# Optimizing a Four-Helix Minibinder Against a ComK Family Protein

## Target and starting design

The target is a ComK family protein from Acholeplasmataceae, and the sequence used may be one domain of it. The best-known member, ComK of *Bacillus subtilis*, is a transcription factor that switches on competence for DNA uptake.

Target sequence: MKYIINTASGCTVFNQKEETYFITQLTFIKKLCEKHLFTLEGYLKSVKKHLKISYKIPIVINESLILFSTQAFRDYENIWINYANIEKTIFFKNQTKIIFFDKTELTIKITEEQYANIVHKINEIRHYKLSLK

The binder is an 84-residue minibinder whose residues are numbered along the chain, as are the target's.

Starting design: GEALLTAAEQAEAEYIVFKYLHLIHDNEDDEEQMEKALKKFKKEISKFGGAPAQIQRFIEEQINSGKFSEAFVAVLRKLLAVLQ

All structures and outcomes here are computed by structure prediction, and nothing has been measured in the lab.

The starting design is a small bundle of helices. Its predicted placement on the target is not reliable, so it offers no trustworthy list of contacts. Each round applies one or more mutations to the current lead, and a variant replaces that lead only if it is predicted to bind better.

## Round 1: Y15→K and L21→Y

The pair Y15→K and L21→Y, both on helix 1, is predicted to impair binding, and the starting design stays the lead. One mutation replaces an aromatic ring with a positively charged chain, while the other puts a bulkier, more polar ring where leucine was. Neither the lead nor the variant is placed reliably, so the contacts cannot explain the loss or divide it between the two.

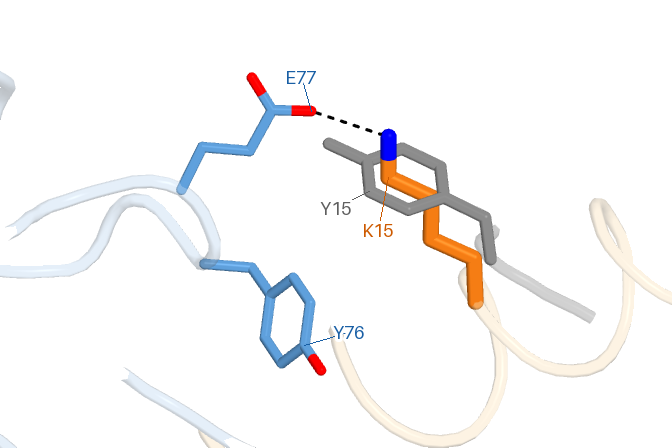
Close-up of Y15→K, with the old side chain in gray, the new one in orange and the target's Y76 and E77 in blue. The close-ups each come from a single predicted structure, whose polar contacts are dashed; a bond that most other predictions lack is treated as absent in the text.

## Round 2: Y15→K, K19→V and H22→S

Three helix 1 mutations, Y15→K, K19→V and H22→S, are together predicted to impair binding, so the lead is unchanged. They move a positive charge from position 19 to position 15 and shrink the histidine to a small serine. With no dependable placement before or after, the cause stays open.

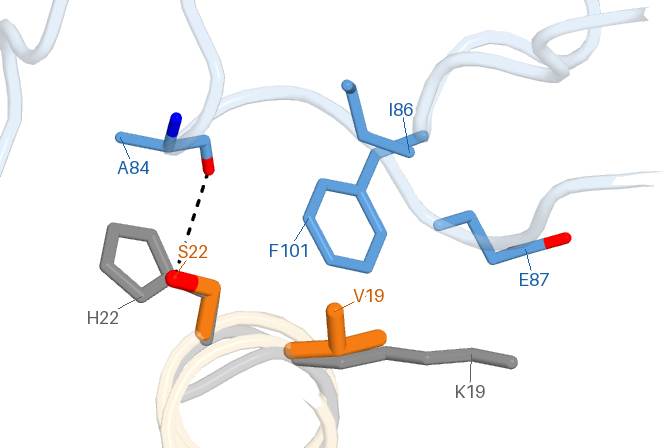
Close-up of H22→S and K19→V, with the old binder laid onto the new pose and the target's A84, I86, E87 and F101 drawn.

## Round 3: A71→L

On helix 4, the single mutation A71→L is predicted to improve binding by a large margin and becomes the current lead. L71 has no steady contact with the target, so the gain does not come from a visible new interaction there. Leucine is larger and more hydrophobic than alanine, and it may help the binder's own helices pack together, though this is only an inference. From here on, the lead's contacts can be read.

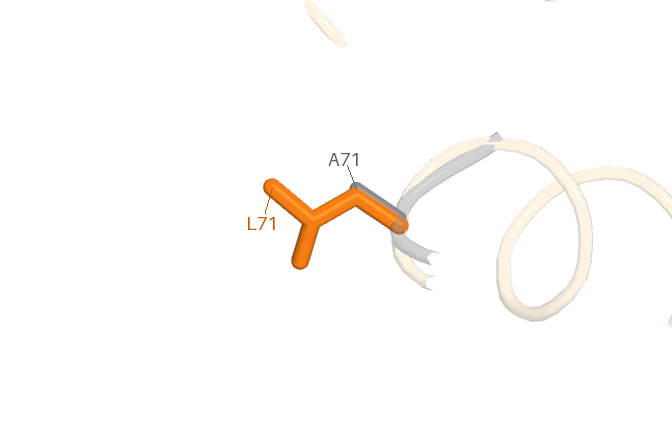
Close-up of A71→L, where no target residue is close enough to be drawn.

## Round 4: Q10→R, H25→A and K39→R

Together, Q10→R and H25→A on helix 1 and K39→R on helix 2 are predicted to be helpful, and all three are carried forward. In the previous lead, H25 rests against the target's T24; A25 keeps only a trace of that contact. Positions 10 and 39 have no steady target contact before or after. The modelled interface therefore loses a little at position 25 while the prediction improves, and the contacts do not show which mutation is responsible.

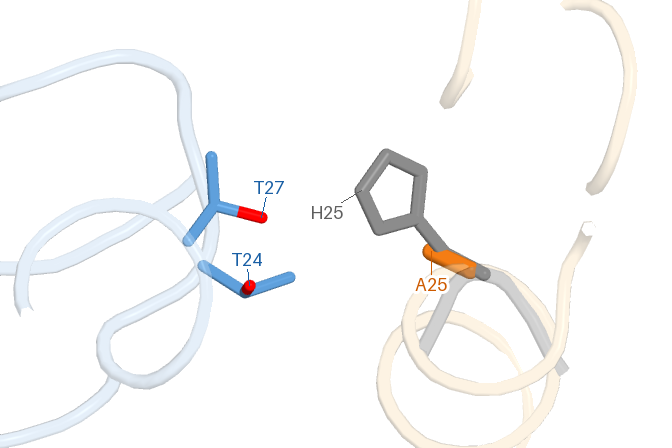
Close-up of H25→A, with the target's T24 and T27 drawn.

## Round 5: Y15→Q

Y15→Q is predicted to be harmless, with no meaningful change in either direction, and the lead stays as it is. Y15 sits against the target's Y76 and E77 and hydrogen-bonds to E77. Q15 loses the hydrogen bond and nearly all the packing, retaining only a slight touch on Y76. The likely reading is that the tyrosine's contacts, though visible, add little to the predicted binding.

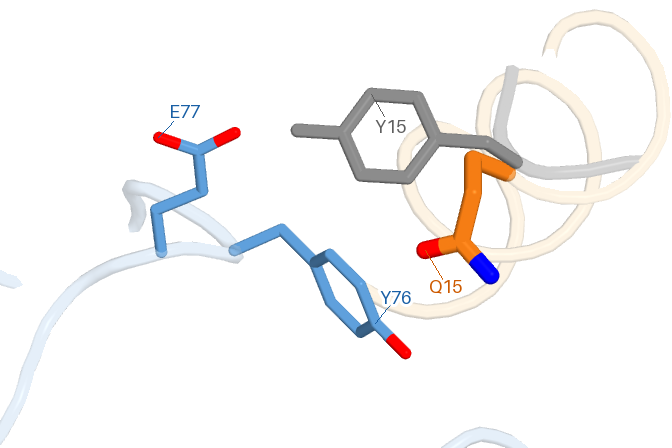
Close-up of Y15→Q, with the target's Y76 and E77 drawn.

## Round 6: Y15→R, F18→N and D26→N

The helix 1 trio Y15→R, F18→N and D26→N is predicted to impair binding, and the lead is kept. Many contacts survive. R15 forms a salt bridge with the target's E77, N18 still reaches A8 and Y76 as F18 does, and N26 keeps D26's contacts with T24, L26 and R74. The unmutated K19, however, no longer packs against Y76. One plausible cost is the exchange of a hydrophobic aromatic ring for a polar side chain at position 18, but the three mutations cannot be separated.

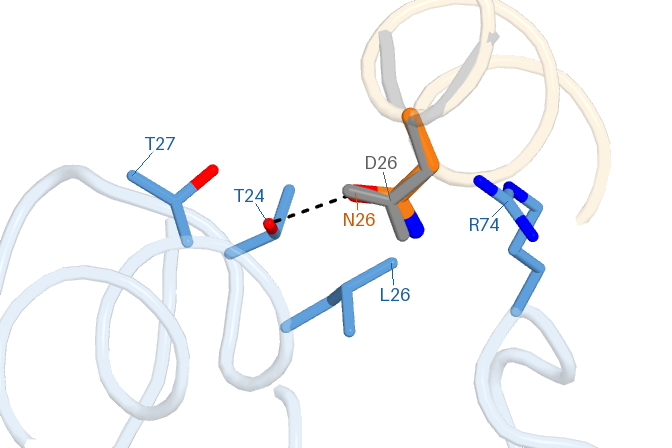
Close-up of D26→N, with the target's T24, L26, T27 and R74 drawn.

## Round 7: H22→T

H22→T, tested alone, is predicted to be severely harmful, and the lead is unchanged. H22 lies at the center of the modelled interface: it hydrogen-bonds to the target's N6 and to the backbone of T7 and A8, and it packs against N6, G10, T24 and Y76. In the variant the binder settles elsewhere, with T22 against E63. Threonine is smaller and lacks the aromatic ring, so it probably cannot replace this set of contacts.

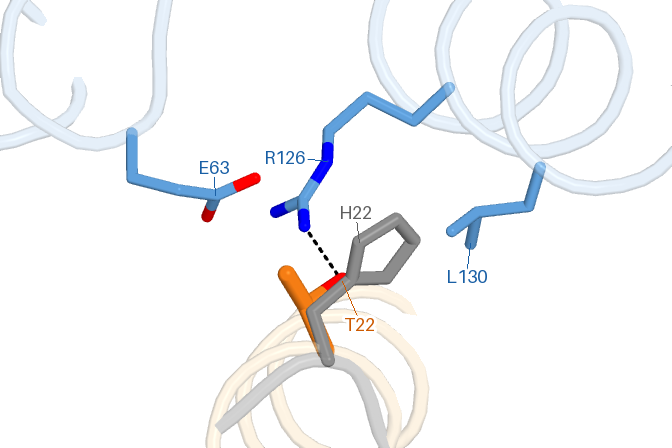
Close-up of H22→T, with the old binder laid onto the new pose and the target's E63, R126 and L130 drawn.

## Round 8: L23→Q, D26→S and F68→S

Combining L23→Q and D26→S on helix 1 with F68→S in a loop is predicted to impair binding badly, so the lead stands. In the lead, L23 grazes the target's R74, D26 bonds to T24 and also engages L26 and R74, and F68 packs against S9. The variant has no reliable placement. Two hydrophobic side chains and one negative charge are all replaced by neutral polar groups, which likely weakens the interface, although the shares cannot be assigned.

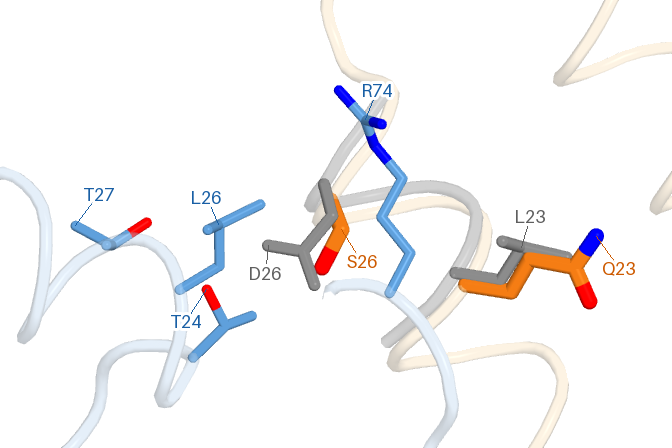
Close-up of D26→S and L23→Q, with the target's T24, L26, T27 and R74 drawn.

## Round 9: F18→L, L21→A and N27→Q

F18→L, L21→A and N27→Q, all on helix 1, are jointly predicted to be strongly harmful, and the lead remains. F18 packs against the target's A8 and Y76, while L21 and N27 only brush A8 and R74. The variant loses its dependable placement. Losing the aromatic ring at position 18 is a reasonable suspect because F18 makes the fullest contact of the three, but the round does not isolate it.

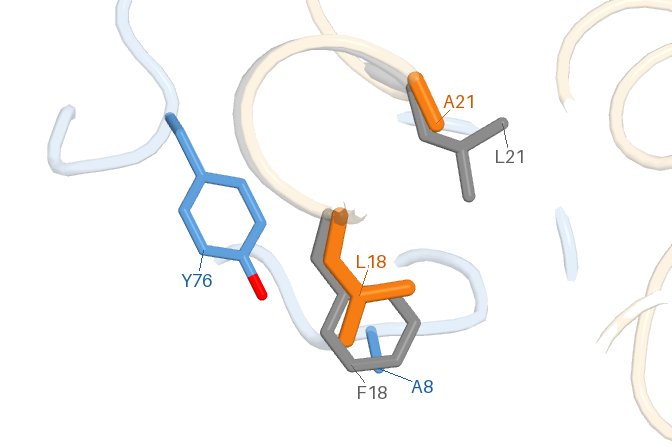
Close-up of F18→L and L21→A, with the variant laid onto the earlier design's pose and the target's A8 and Y76 drawn.

## Round 10: A11→E and E31→P

A11→E on helix 1 and E31→P on helix 2 are together predicted to improve binding, and the pair enters the current lead. Neither position has a steady contact with the target before or after the change. Any benefit presumably arises within the binder, but the contacts reveal neither how nor from which mutation.

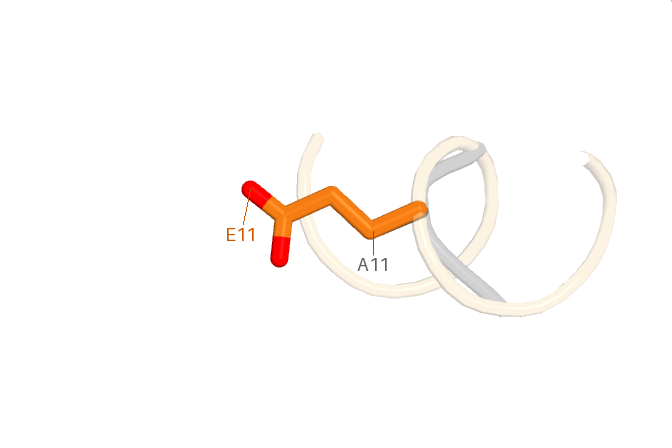
Close-up of A11→E, where no target residue is close enough to be drawn.

## Round 11: D26→E

The single mutation D26→E is predicted to impair binding severely, leaving the lead in place. The negative charge remains, as do the hydrogen bond to the target's T24 and the packing on T24 and L26. What disappears is the contact with R74, including the hydrogen bond made by the binder's backbone at this position. Glutamate is longer than aspartate, and that extra length probably fits poorly in this spot.

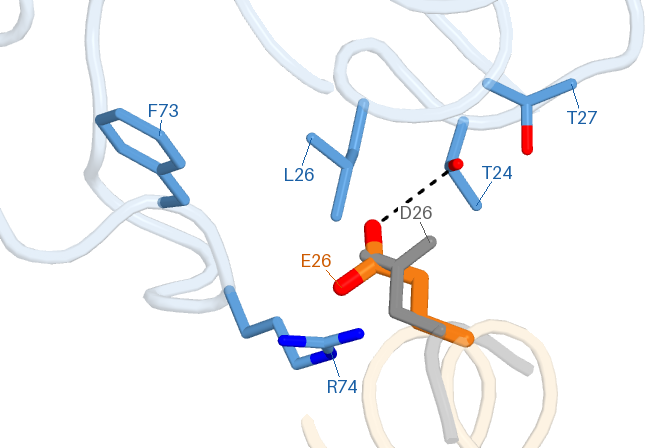
Close-up of D26→E, with the target's T24, L26, T27, F73 and R74 drawn.

## Round 12: L23→I, D26→L and F68→E

L23→I, D26→L and F68→E form a combination predicted to be highly detrimental, and it is not adopted. The lead's contacts at these positions, with the target's R74, with T24, L26 and R74, and with S9 respectively, can no longer be read with any confidence. Leucine at position 26 has neither the charge nor the hydrogen-bonding ability of aspartate, a likely contributor. The other two mutations may also matter.

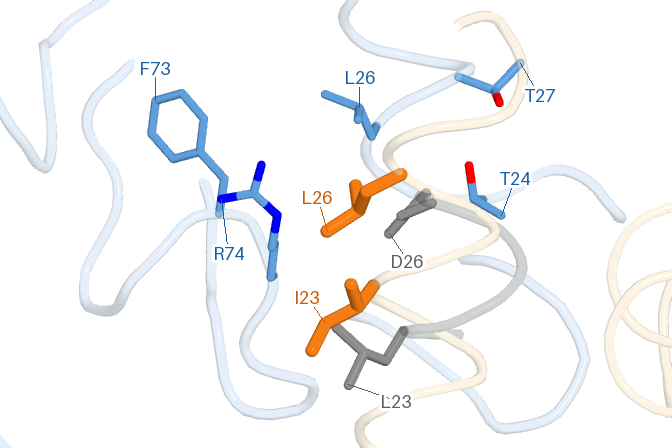
Close-up of D26→L and L23→I, with the target's T24, L26, T27, F73 and R74 drawn.

## Round 13: F18→R, L23→A and F72→A

Trimming L23→A and F72→A while placing a charge through F18→R is predicted to be very harmful, so the lead holds. F72, on helix 4, packs against the target's S9 and T24; F18 covers A8 and Y76; L23 touches R74 lightly. No reliable placement remains. The combination removes a good deal of hydrophobic surface, which probably accounts for much of the loss, but it does not rank the three positions.

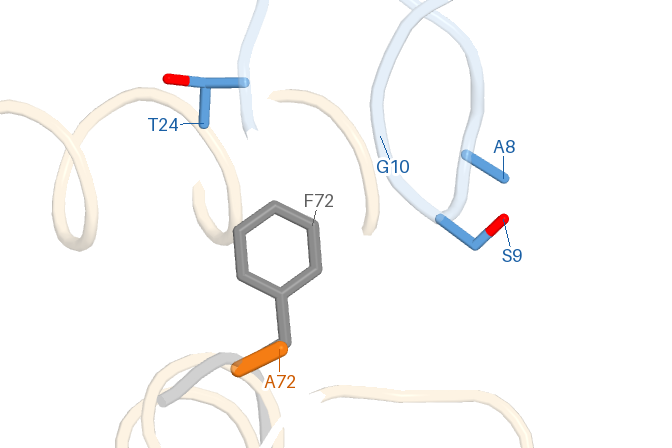
Close-up of F72→A, with the variant laid onto the earlier design's pose and the target's A8, S9, G10 and T24 drawn.

## Round 14: Y15→F, K19→E and N27→L

For Y15→F, K19→E and N27→L, all on helix 1, the prediction is a large loss of binding, and the lead does not change. Y15 contacts the target's Y76 and E77, K19 packs on Y76, and N27 only skims R74. The variant's placement is unreliable. Reversing the charge at position 19 puts a negative group near the target's own E77, a plausible source of repulsion, though the other mutations cannot be excluded.

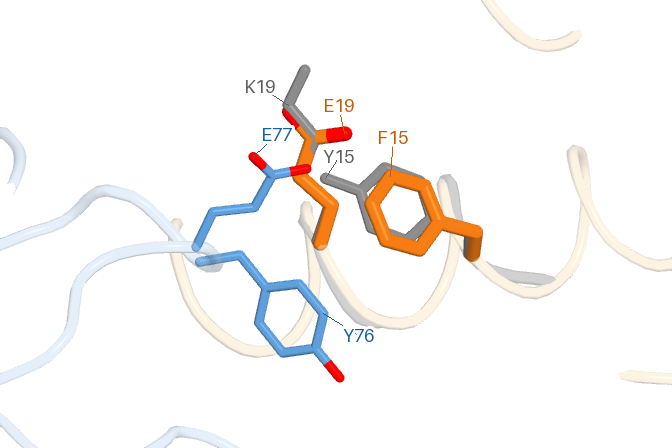
Close-up of Y15→F and K19→E, with the variant laid onto the earlier design's pose and the target's Y76 and E77 drawn.

## Round 15: Y15→H and Q54→E

Y15→H on helix 1 with Q54→E on helix 3 is predicted to be harmless, close to neutral, and the lead is retained. H15 keeps the packing on the target's Y76 and E77 and the hydrogen bond to E77. Position 54 has no steady target contact with either residue. Histidine is also aromatic and polar, so it can plausibly stand in for tyrosine here.

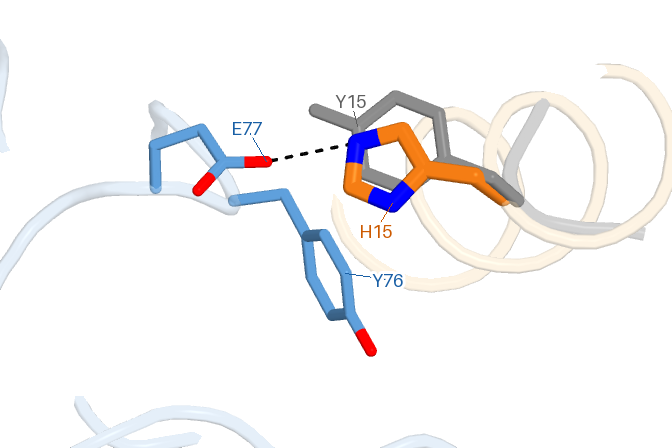
Close-up of Y15→H, with the target's Y76 and E77 drawn.

## Round 16: H22→V and D26→W

The double mutation H22→V and D26→W is predicted to be profoundly harmful, and the lead stays. The binder shifts to a different placement, where V22 lies against the target's E63 and L130 and W26 has no steady contact. Valine cannot make the side-chain hydrogen bonds that H22 makes, and tryptophan brings bulk without aspartate's charge. Both changes probably hurt, but their shares are unknown.

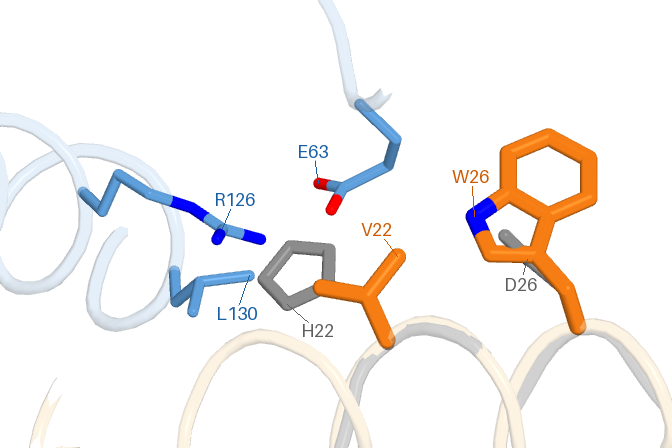
Close-up of H22→V and D26→W, with the old binder laid onto the new pose and the target's E63, R126 and L130 drawn.

## Round 17: N27→L, E28→M and V82→A

N27→L on helix 1, E28→M in the following loop and V82→A on helix 4 are together predicted to be helpful, and they become part of the current lead. N27 scarcely meets the target's R74, whereas L27 packs against it. Leucine may cover the carbon-rich part of the arginine side chain better than asparagine does. Positions 28 and 82 show no steady contact in either version, so their effects remain unresolved.

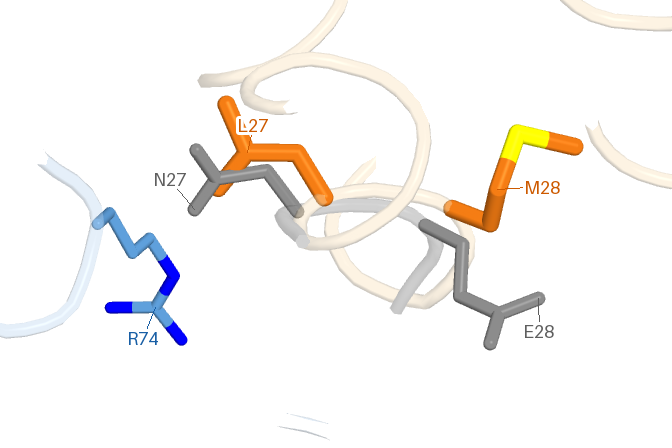
Close-up of N27→L and E28→M, with the target's R74 drawn.

## Round 18: K19→M and H22→D

K19→M and H22→D, on helix 1, are jointly predicted to impair binding drastically, and the lead is unaffected. In this lead, H22 packs on the target's N6, G10 and Y76 and hydrogen-bonds to the backbone of T7 and A8, while K19 packs on Y76. The variant has no dependable placement. Aspartate is smaller than histidine and lacks its ring, so it probably cannot fill the same space; losing the lysine's charge may add to the damage.

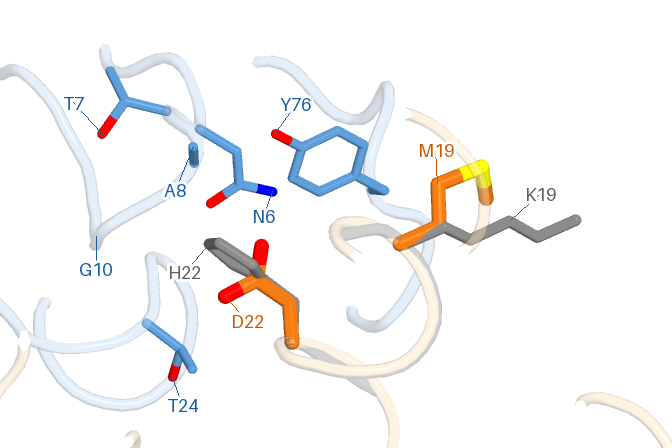
Close-up of H22→D and K19→M, with the variant laid onto the earlier design's pose and the target's N6, T7, A8, G10, T24 and Y76 drawn.

## Round 19: K19→W

Made alone, K19→W is predicted to impair binding, and the lead is kept. W19 actually touches more of the target, packing on D75, Y76 and E77 where K19 packs on Y76 only. More contact does not mean better predicted binding here. A likely reason is that tryptophan gives up a positive charge close to the target's acidic D75 and E77.

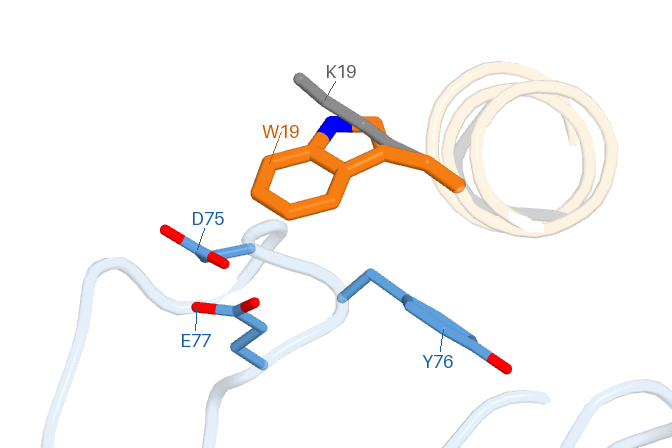
Close-up of K19→W, with the target's D75, Y76 and E77 drawn.

## Final design

The best design overall is the lead set in round 17. It carries A71→L, Q10→R, H25→A, K39→R, A11→E, E31→P, N27→L, E28→M and V82→A, and it is predicted to bind far better than the starting design, with a confident modelled interface.

Final design: GEALLTAAEREEAEYIVFKYLHLIADLMDDPEQMEKALRKFKKEISKFGGAPAQIQRFIEEQINSGKFSELFVAVLRKLLAALQ

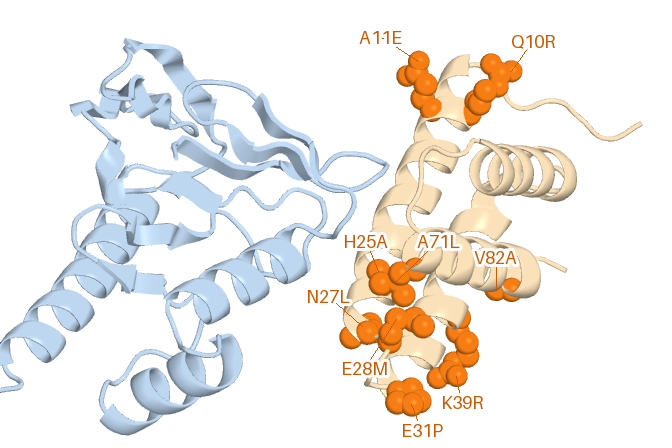
The whole final complex, with the target in pale blue, the binder in pale orange and the side chains that differ from the start as orange spheres.

## What this target wants from a binder

The predictions favor a binder that lays helix 1 across the target's N6–G10 stretch, T24, L26 and the R74–E77 loop, with F68 and F72 adding hydrophobic contact around S9, G10 and T24.

Position 22 calls most clearly for histidine, which combines an aromatic ring with hydrogen bonds to the backbone of T7 and A8. Threonine alone is predicted to be severely harmful, and serine, valine and aspartate all appear in losing combinations. Position 26 favors aspartate: even glutamate, which keeps the charge, is predicted to fail, and no combination that replaces D26 does well.

Position 19 favors lysine beside Y76 and the acidic residues near it. Tryptophan alone is predicted to be worse despite its wider contact, and valine, glutamate and methionine fare no better in combinations. Position 15 is more forgiving, since glutamine alone, and histidine alongside Q54→E, are predicted to be about neutral.

Evidence elsewhere is less direct. Large hydrophobic side chains at 18, 23, 68 and 72 look worth keeping, but their replacements were tested only in groups. Leucine at 27 gains packing on R74, yet it appears in one helpful and one harmful combination, so its own value is uncertain.

The predictions advise against shrinking H22, lengthening or neutralizing D26, and judging a mutation by its number of contacts. They also favor looking beyond the interface: A71→L, which has no steady contact with the target, brings a large predicted gain by itself.